Client: The target is Tyrosine 3-monooxygenase/tryptophan 5-monooxygenase activation protein, beta polypeptide like, from Euteleostomi.

Target sequence: MSESSQKELVQKAKLAEQAERYDDMAEAMKAVTEEGEELTNEERNLLSVAYKNVVGARRSSWRVVSSIEQKADSSEGKQARVKEYREKIEKELKDICNDVLVSLVLGVSSYNKNMNKQLCFC

Starting minibinder: SPSSAAPSAKDVKLFTKAFARAVELIRRMLNGDDEDEDFPIEDEDDARLAGMSLREKARLMRSLGIKNGLLSPSNAVRFDILIEMV

The two are predicted to dock like this:
């Protein structure tokens, strides 16, 4: 991907931050990281801000829904729906964690080829 | 095998083991698999790592990675994000 395309993604991340649309911000910064080049200081900051906010939002939501679930004075139907919603949030957290994990493994492997061979065969 | 006498070579081996173990444990967590550590104990590094929590392994890996140039600044940020998640 060209430098011009990379600048467009960074601009999108900055706009998403100003709009408080952190899912869009994280998506844009994920695309920047997939270019494979070392991130600038600005890009590293944007990546950190984006992911901290998307994780924080899911954790906050998880705590609210878990509290509702634990108060347990509702019908079986409501309990099932509350559980389903908590599980949806948990899946979103797992997907976010997996994205960062994959990016880290690929980034470390690209940076250190000896490391990649050991990680792949362990 | 290539000759290595530098202390950093020992750090690289420990980093590699810690990283591999941390990645595998996180993968098990994400897949709902058994998270009990069952990694082989072949040397002192293995024994040391077996006594560490995931968070302690992660901290060690970050320290060794930065010290020995195994973690770029971008990868250090990814790692910090991951630690916050777990």
């Amino acid at each position: 991907m060209s430098e011009s395309s990379q600048k467009e993604l960074v601009q999108k991340a900055k706009l998403a931050e100003q709009a408080e649309r952190y899912d869009d911000m994280a998506e844009a910064m994920k695309a920047v990281t997939e270019e494979g080049e070392e991130l600038t200081n600005e890009e590293r900051n944007l990546l950190s801000v984006a992911y901290k906010n998307v994780v924080g939002a899911r954790r906050s939501s998880w705590r609210v829904v878990s509290s509702i679930e634990q108060k347990a004075d509702s019908s079986e139907g409501k309990q099932a729906r509350v559980k389903e919603y908590r599980e949806k949030i948990e899946k979103e957290l797992k997907d976010i964690c997996n994205d960062v994990l994959v990016s880290l493994v690929l980034g470390v492997s690209s940076y250190n080829k000896n490391m990649n061979k050991q990680l792949c065969f362990c | 095998s290539p000759s290595s006498a530098a202390p950093s070579a020992k750090d690289v081996k420990l980093f590699t083991k810690a990283f591999a173990r941390a990645v595998e444990l996180i993968r098990r967590m994400l897949n709902g698999d058994d998270e009990d550590e069952d990694f082989p104990i072949e040397d002192e590094d293995d024994a040391r790592l077996a006594g560490m929590s995931l968070r302690e392994k992660a901290r060690l890996m970050r320290s060794l990675g930065i010290k020995n140039g195994l973690l770029s600044p971008s990868n250090a940020v990814r790692f910090d994000i991951l630690i916050e998640m777990v």

Consultant: Every structure and effect discussed here is a computer prediction, unconfirmed by experiment.

Client: What happens on changing the binder's Phe15 to Asn?

Consultant: That is computed to be strongly unfavorable. Phe15, in the binder's first helix, rests against target Val108, and with Asn there the binder has no reliable placement. A small polar amide probably cannot replace the ring on this nonpolar surface.

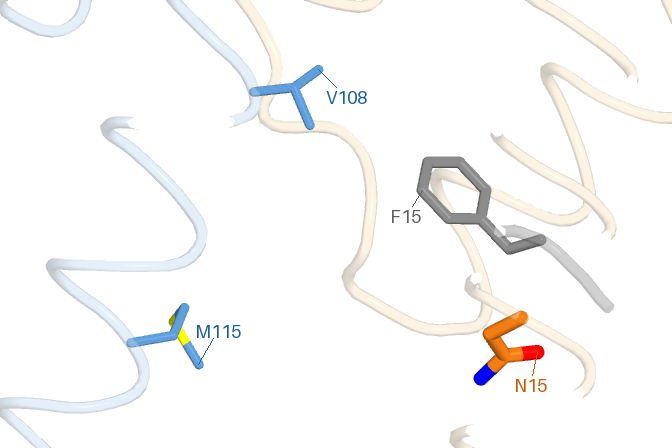
Phe15 to Asn, with the old side chain in gray, the new one in orange, and target Val108 and Met115 in blue. Throughout, dashed lines are the polar contacts of just the one model drawn; the description keeps to bonds found in a majority of the models.

Client: How about Leu70 to Lys, in a binder loop?

Consultant: This mutant is also computed to be very unfavorable. Leu70 hydrogen-bonds through its backbone to target Asn112. Lysine has the same backbone atoms, yet the docking becomes uncertain, which suggests that the side chain matters too.

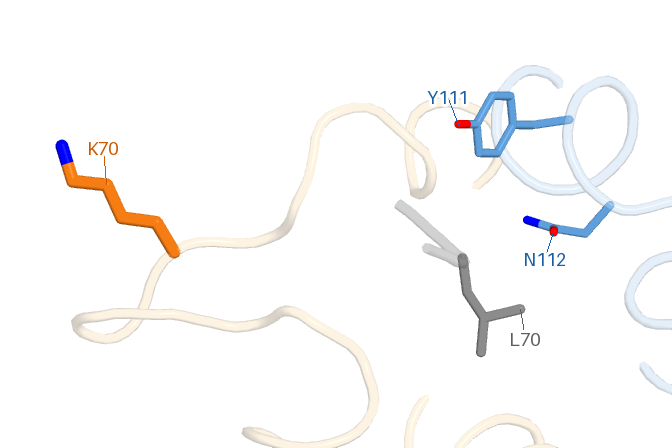
Leu70 to Lys, laid onto the earlier design's pose beside target Tyr111 and Asn112.

Client: And Ser74 to Gln, in the binder's fourth helix?

Consultant: It is computed to be about neutral, so the starting sequence remains the working design. Ser74 hydrogen-bonds to target Glu38 and the backbone of Leu39. Gln keeps only a packing contact with Leu39, and binder Ser72 also loses its bond to Glu38. New contacts elsewhere, including binder Val77 against target Leu47, may compensate.

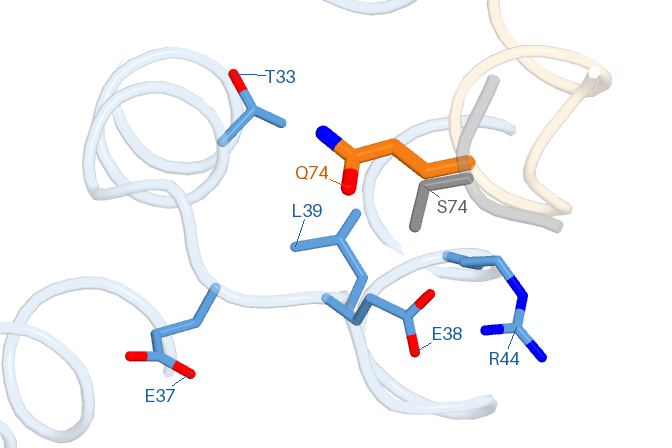
Ser74 to Gln near target Glu38, Leu39 and Arg44.

Client: What does Leu70 to Val do?

Consultant: The change is computed to be highly unfavorable. No dependable complex emerges, so the backbone bond to target Asn112 cannot be assessed. Valine is nonpolar but shorter and branched nearer the backbone, so hydrophobicity alone seems insufficient here.

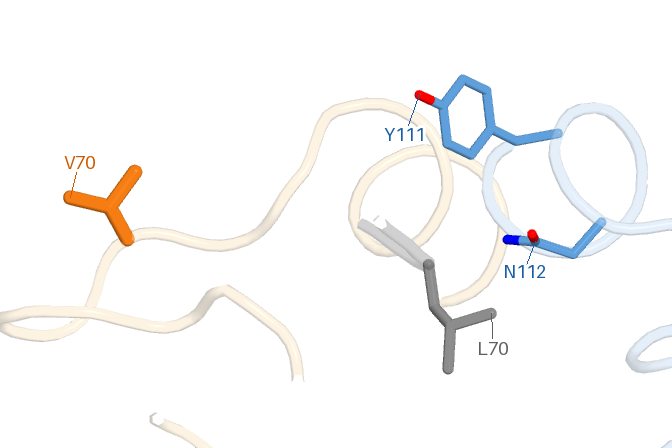
Leu70 to Val, superimposed on the earlier design's pose, with target Tyr111 and Asn112.

Client: What about Phe79 to Tyr, in the fourth helix?

Consultant: Tyrosine there is computed to be strongly unfavorable. Phe79 lies against target Leu104, whereas the mutant cannot be placed with confidence. The only addition is a hydroxyl, which may be too polar or take up too much room beside that leucine.

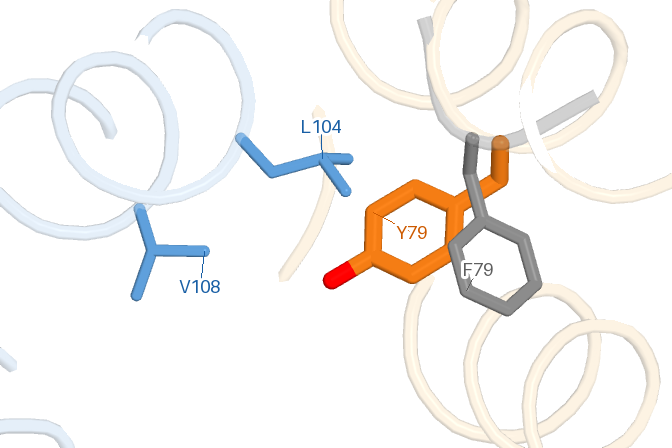
Phe79 to Tyr beside target Leu104 and Val108.

Client: How does Ser74 to Phe fare?

Consultant: It is computed to be unfavorable. The ring reaches target Thr33, Leu39, Arg44 and Leu47, but serine's hydrogen bonds disappear, as does the one from binder Ser72 to target Glu38. Gln gives up those bonds without a net penalty, so the rigid ring may be the added difficulty.

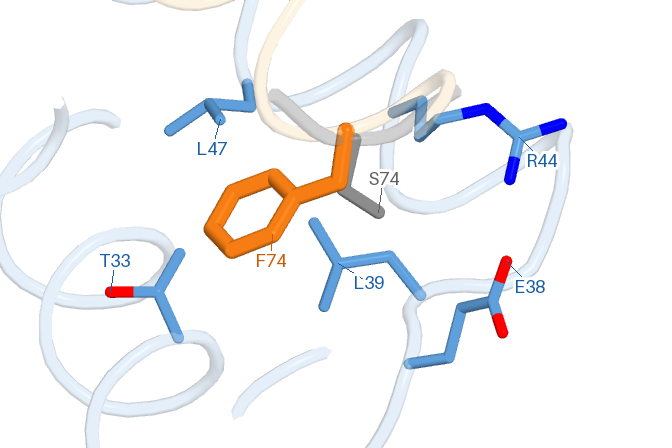
Ser74 to Phe among target Thr33, Glu38, Leu39, Arg44 and Leu47.

Client: And Leu70 to Phe?

Consultant: This one is computed to be very unfavorable. Phe touches target Met115, but the backbone bond to target Asn112 is gone. Binder Asn75 also loses its hydrogen bond to target Gly107 and its contact with Val108, suggesting that the ring disturbs the neighboring helix.

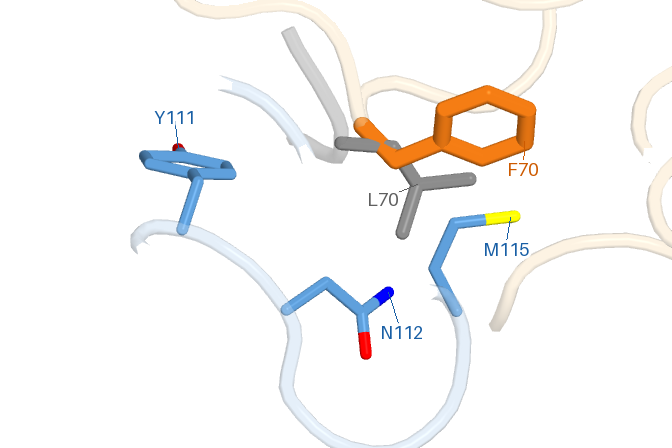
Leu70 to Phe with target Tyr111, Asn112 and Met115.

Client: What comes of Ser74 to His?

Consultant: Histidine is computed to be strongly unfavorable. It hydrogen-bonds to the backbone of target Glu37 in place of serine's contacts with Glu38 and Leu39, and binder Ser72 again lets go of Glu38. As with Phe, a ring seems ill suited to this target loop.

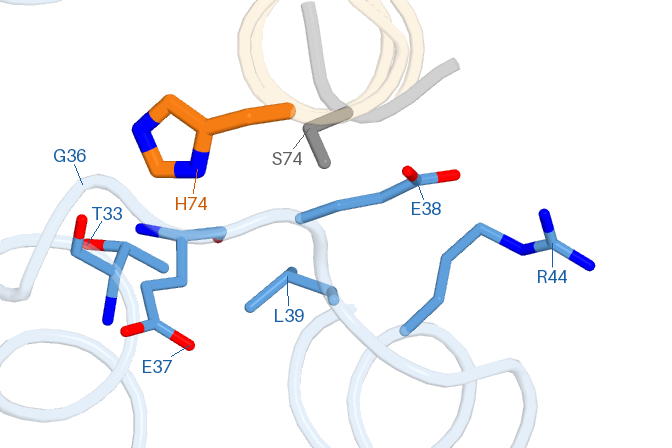
Ser74 to His near target Glu37, Glu38 and Leu39.

Client: How about Leu70 to Thr?

Consultant: The effect is computed to be highly unfavorable. Where leucine's backbone bonds to target Asn112, the threonine mutant gives no trustworthy arrangement to inspect. Since Lys, Val and Phe also fare badly, leucine's particular shape may hold the loop in position.

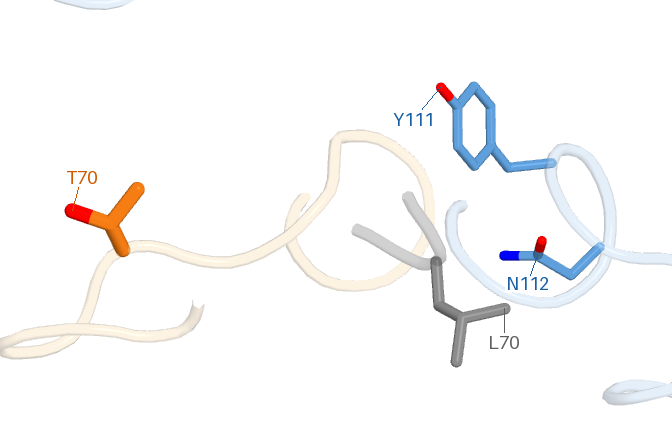
Leu70 to Thr, overlaid on the earlier design's pose next to target Tyr111 and Asn112.

Client: What does Ser74 to Thr do?

Consultant: It is computed to be favorable, and Thr74 enters the working design. Threonine retains the backbone and side-chain hydrogen bonds to target Glu38 and still touches Leu39. Elsewhere, binder Asn75 and Leu82 gain contact with target Leu104, and binder Arg78 bonds to target Thr33. Keeping the hydroxyl while adding just a methyl group may seat the helix better.

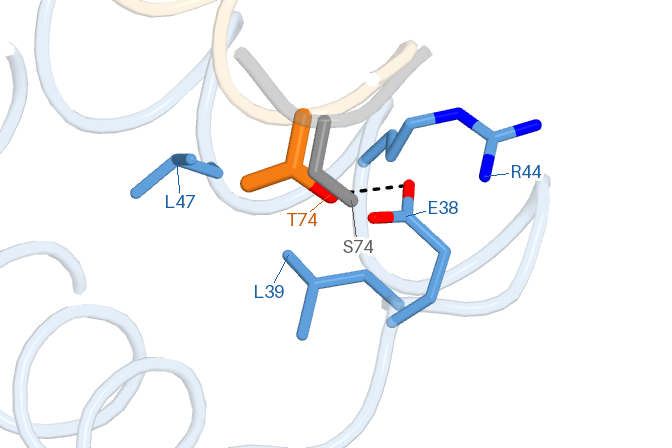
Ser74 to Thr with target Glu38, Leu39, Arg44 and Leu47.

Client: On that working design, what about Phe19 to Ser, in the first helix?

Consultant: That mutant is computed to be strongly unfavorable. Phe19 covers target Leu104, Val105 and Val108, while serine makes no consistent contact. Binder Val23 and Leu30 lose contacts farther along the helix, so the large ring probably anchors it on this hydrophobic patch.

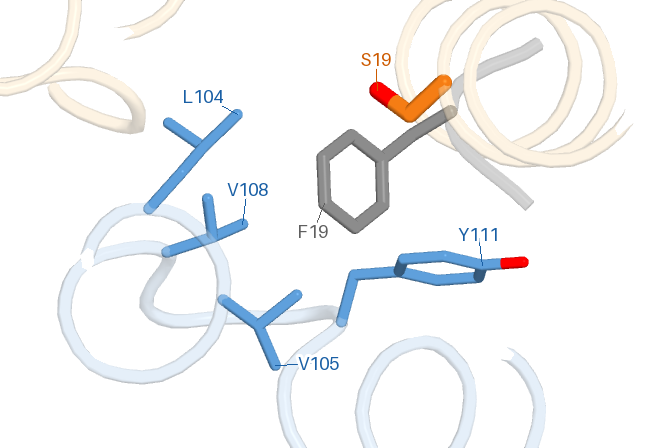
Phe19 to Ser facing target Leu104, Val105, Val108 and Tyr111.

Client: And Arg78 to Leu, in the fourth helix?

Consultant: Leucine is computed to be favorable and joins Thr74 in the working design. It gives up arginine's hydrogen bond to target Thr33, keeps the contacts with Ser103 and Leu104, and adds Leu47. Several other contacts shift as well, but this largely nonpolar site plausibly suits a hydrocarbon better than a charge.

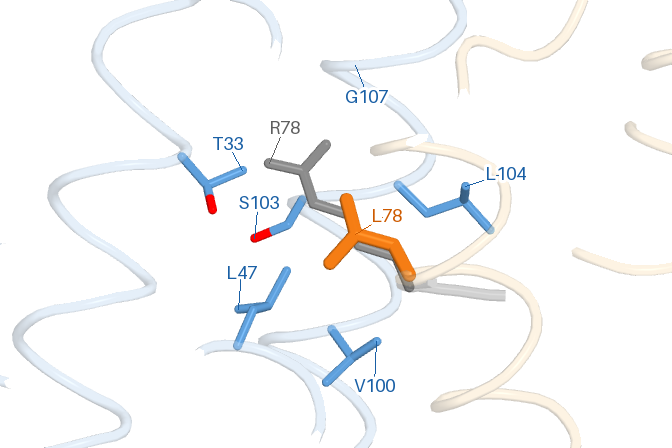
Arg78 to Leu among target Thr33, Leu47, Ser103 and Leu104.

Client: How does Ile81 to Met fare, a turn farther along?

Consultant: It is computed to make little difference, and Ile81 stays. Both side chains sit against target Leu47, Tyr51 and Val100. The site appears to accept either a branched or a flexible nonpolar residue of this size.

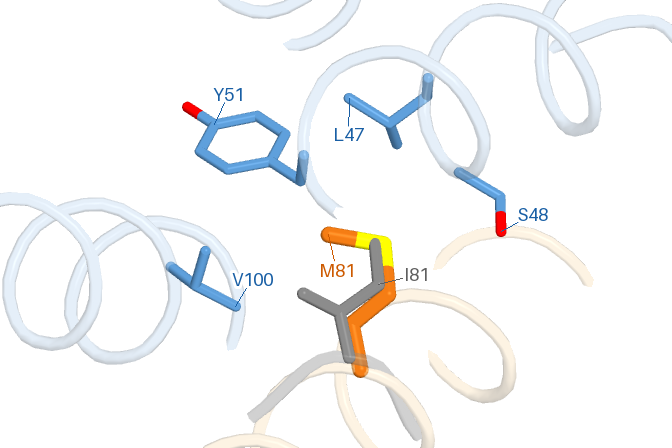
Ile81 to Met beside target Leu47, Ser48, Tyr51 and Val100.

Client: What about Val77 to Tyr, in the same helix?

Consultant: This change is computed to be very unfavorable. Valine touches target Arg44, whereas tyrosine reaches target Ser48 and Lys52, hydrogen-bonding to the latter. Meanwhile binder Leu70, Pro73 and Leu78 lose contact with target Asn112, Arg44 and Ser103, respectively. The bulky ring likely displaces the binder, at a cost the new bond cannot repay.

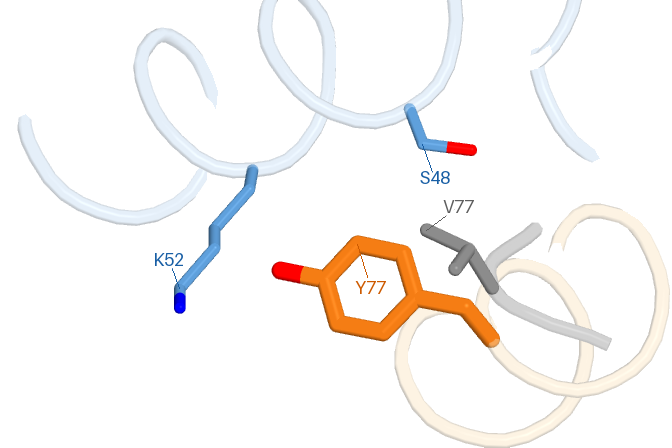
Val77 to Tyr near target Ser48 and Lys52, with the old binder laid onto the new pose.

Client: And Pro73 to Lys, at the start of that helix?

Consultant: The result is computed to be roughly neutral, so Pro73 remains. Proline meets target Glu38 and Arg44. Lysine keeps only the Arg44 contact and brings a positive charge close to it. The contacts do not explain why that costs so little.

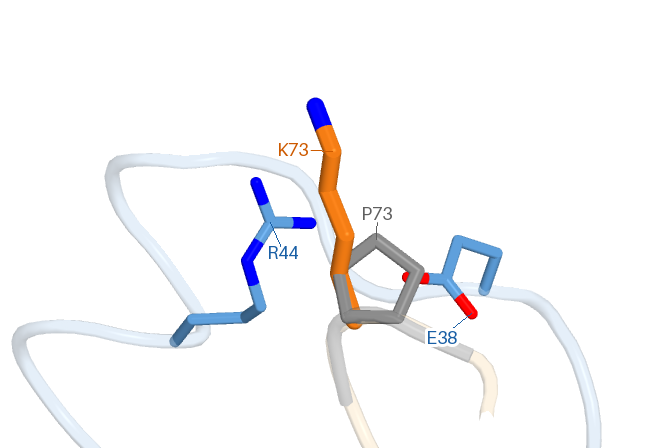
Pro73 to Lys with target Glu38 and Arg44.

Client: What comes of Phe79 to Val?

Consultant: Valine is computed to be favorable, and the working design takes it on. It still contacts target Leu104. Binder Ile26, Val77 and Leu78 gain contacts with target Leu101, Ser48 and Val100, respectively, while others lapse, including binder Phe15 with target Val108. Taken with the tyrosine result, this suggests that a smaller nonpolar residue lets the helices settle better.

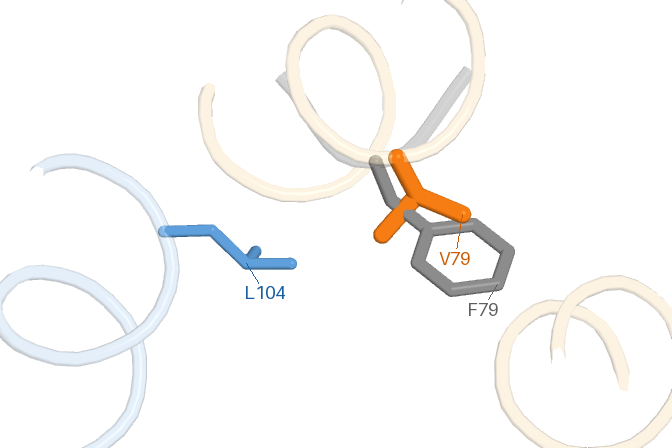
Phe79 to Val next to target Leu104.

Client: How about Val12 to Glu, in the first helix?

Consultant: It is computed to be essentially neutral and is not kept. Valine only grazes target Leu119, and glutamate just brushes target Gln118 and Leu119. The position is probably too peripheral for the charge to matter much.

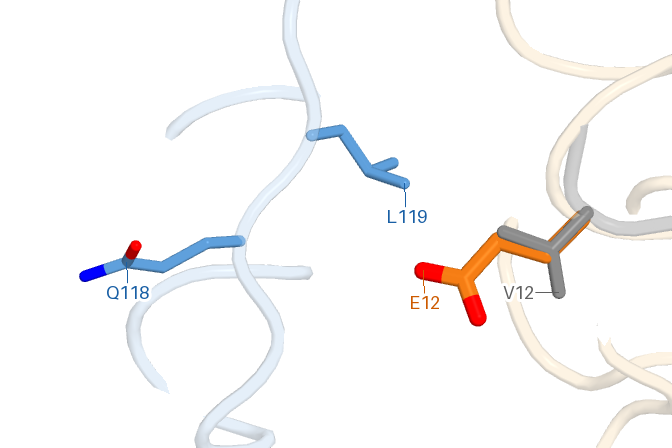
Val12 to Glu near target Gln118 and Leu119.

Client: What does Val77 to Asn do?

Consultant: This too is computed to have little effect, so Val77 stays. Valine leans on target Arg44, Leu47 and Ser48. Asparagine still touches Arg44 and hydrogen-bonds to its backbone and to Ser48, perhaps offsetting the lost packing. Set beside the tyrosine mutant, it suggests that size matters more than polarity here.

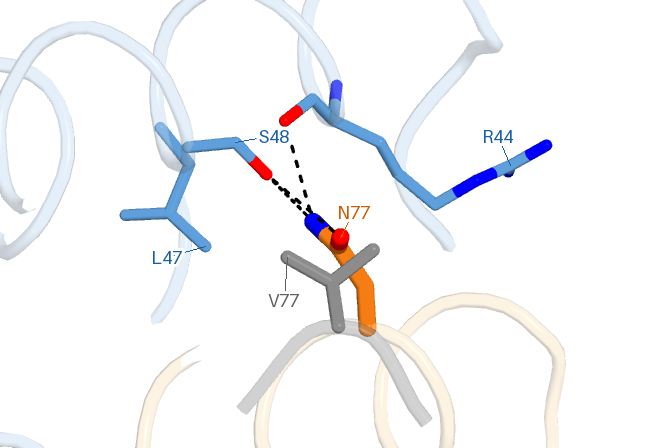
Val77 to Asn with target Arg44, Leu47 and Ser48.

Client: And Asn75 to Phe, in the fourth helix?

Consultant: The mutant is computed to be unfavorable. Asn75 hydrogen-bonds to the backbone of target Gly107 and nestles against Gly107 and Val108. Phe contacts target Gly107 and Tyr111 but cannot make that bond, and binder Leu82 loses touch with target Leu104. The amide's bond seems worth more than the ring's packing.

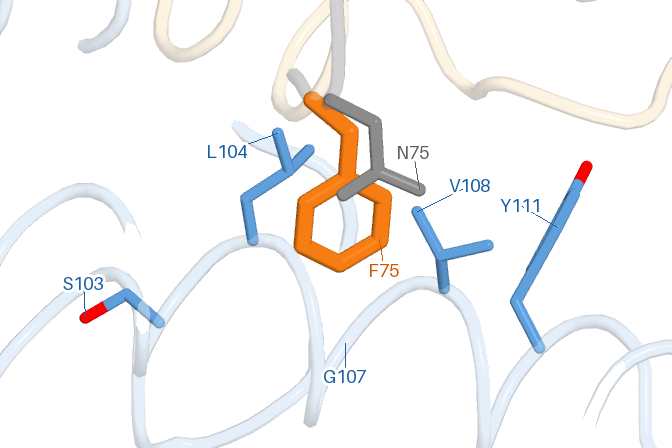
Asn75 to Phe among target Leu104, Gly107, Val108 and Tyr111.

Client: Which design comes out best overall?

Consultant: The one carrying Ser74 to Thr, Arg78 to Leu and Phe79 to Val. It is computed to be far more favorable than the start, and its interface is predicted with confidence.

Final sequence: SPSSAAPSAKDVKLFTKAFARAVELIRRMLNGDDEDEDFPIEDEDDARLAGMSLREKARLMRSLGIKNGLLSPTNAVLVDILIEMV

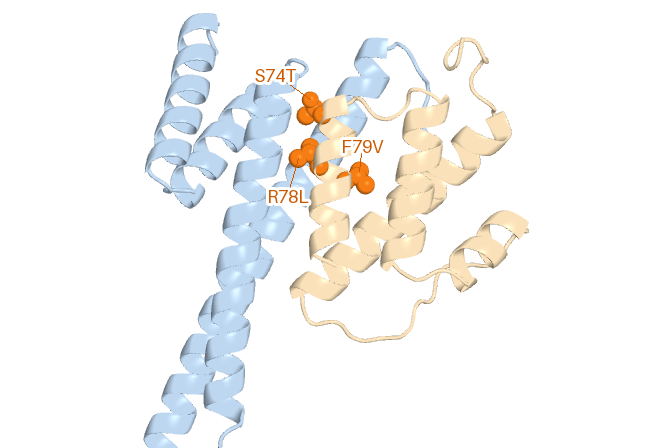
The whole final complex, with the target in pale blue, the binder in pale orange and the side chains that differ from the start as orange spheres.

Client: So what does this target want from a binder?

Consultant: The predictions favor nonpolar side chains from two binder helices covering the target's hydrophobic stretch from Val100 to Val108. In the first helix, they favor keeping Phe15 and Phe19 over small polar replacements. In the fourth, they favor leucine over arginine at 78, compact valine over an aromatic ring at 79, and Ile or Met at 81. Binder Val23, Ile26, Leu30, Leu82 and Met85 extend the modelled packing, though no mutant tests them.

Around that core, the predictions favor small polar residues: binder Thr74 bonding to target Glu38, and binder Asn75 bonding to the backbone of target Gly107. Binder position 70 does best with leucine, 77 accepts a modest side chain such as Val or Asn, and 12 and 73 tolerate the charged residues tried. They weigh against aromatic rings at 70, 74, 75 and 77, even where those rings make new contacts with the target.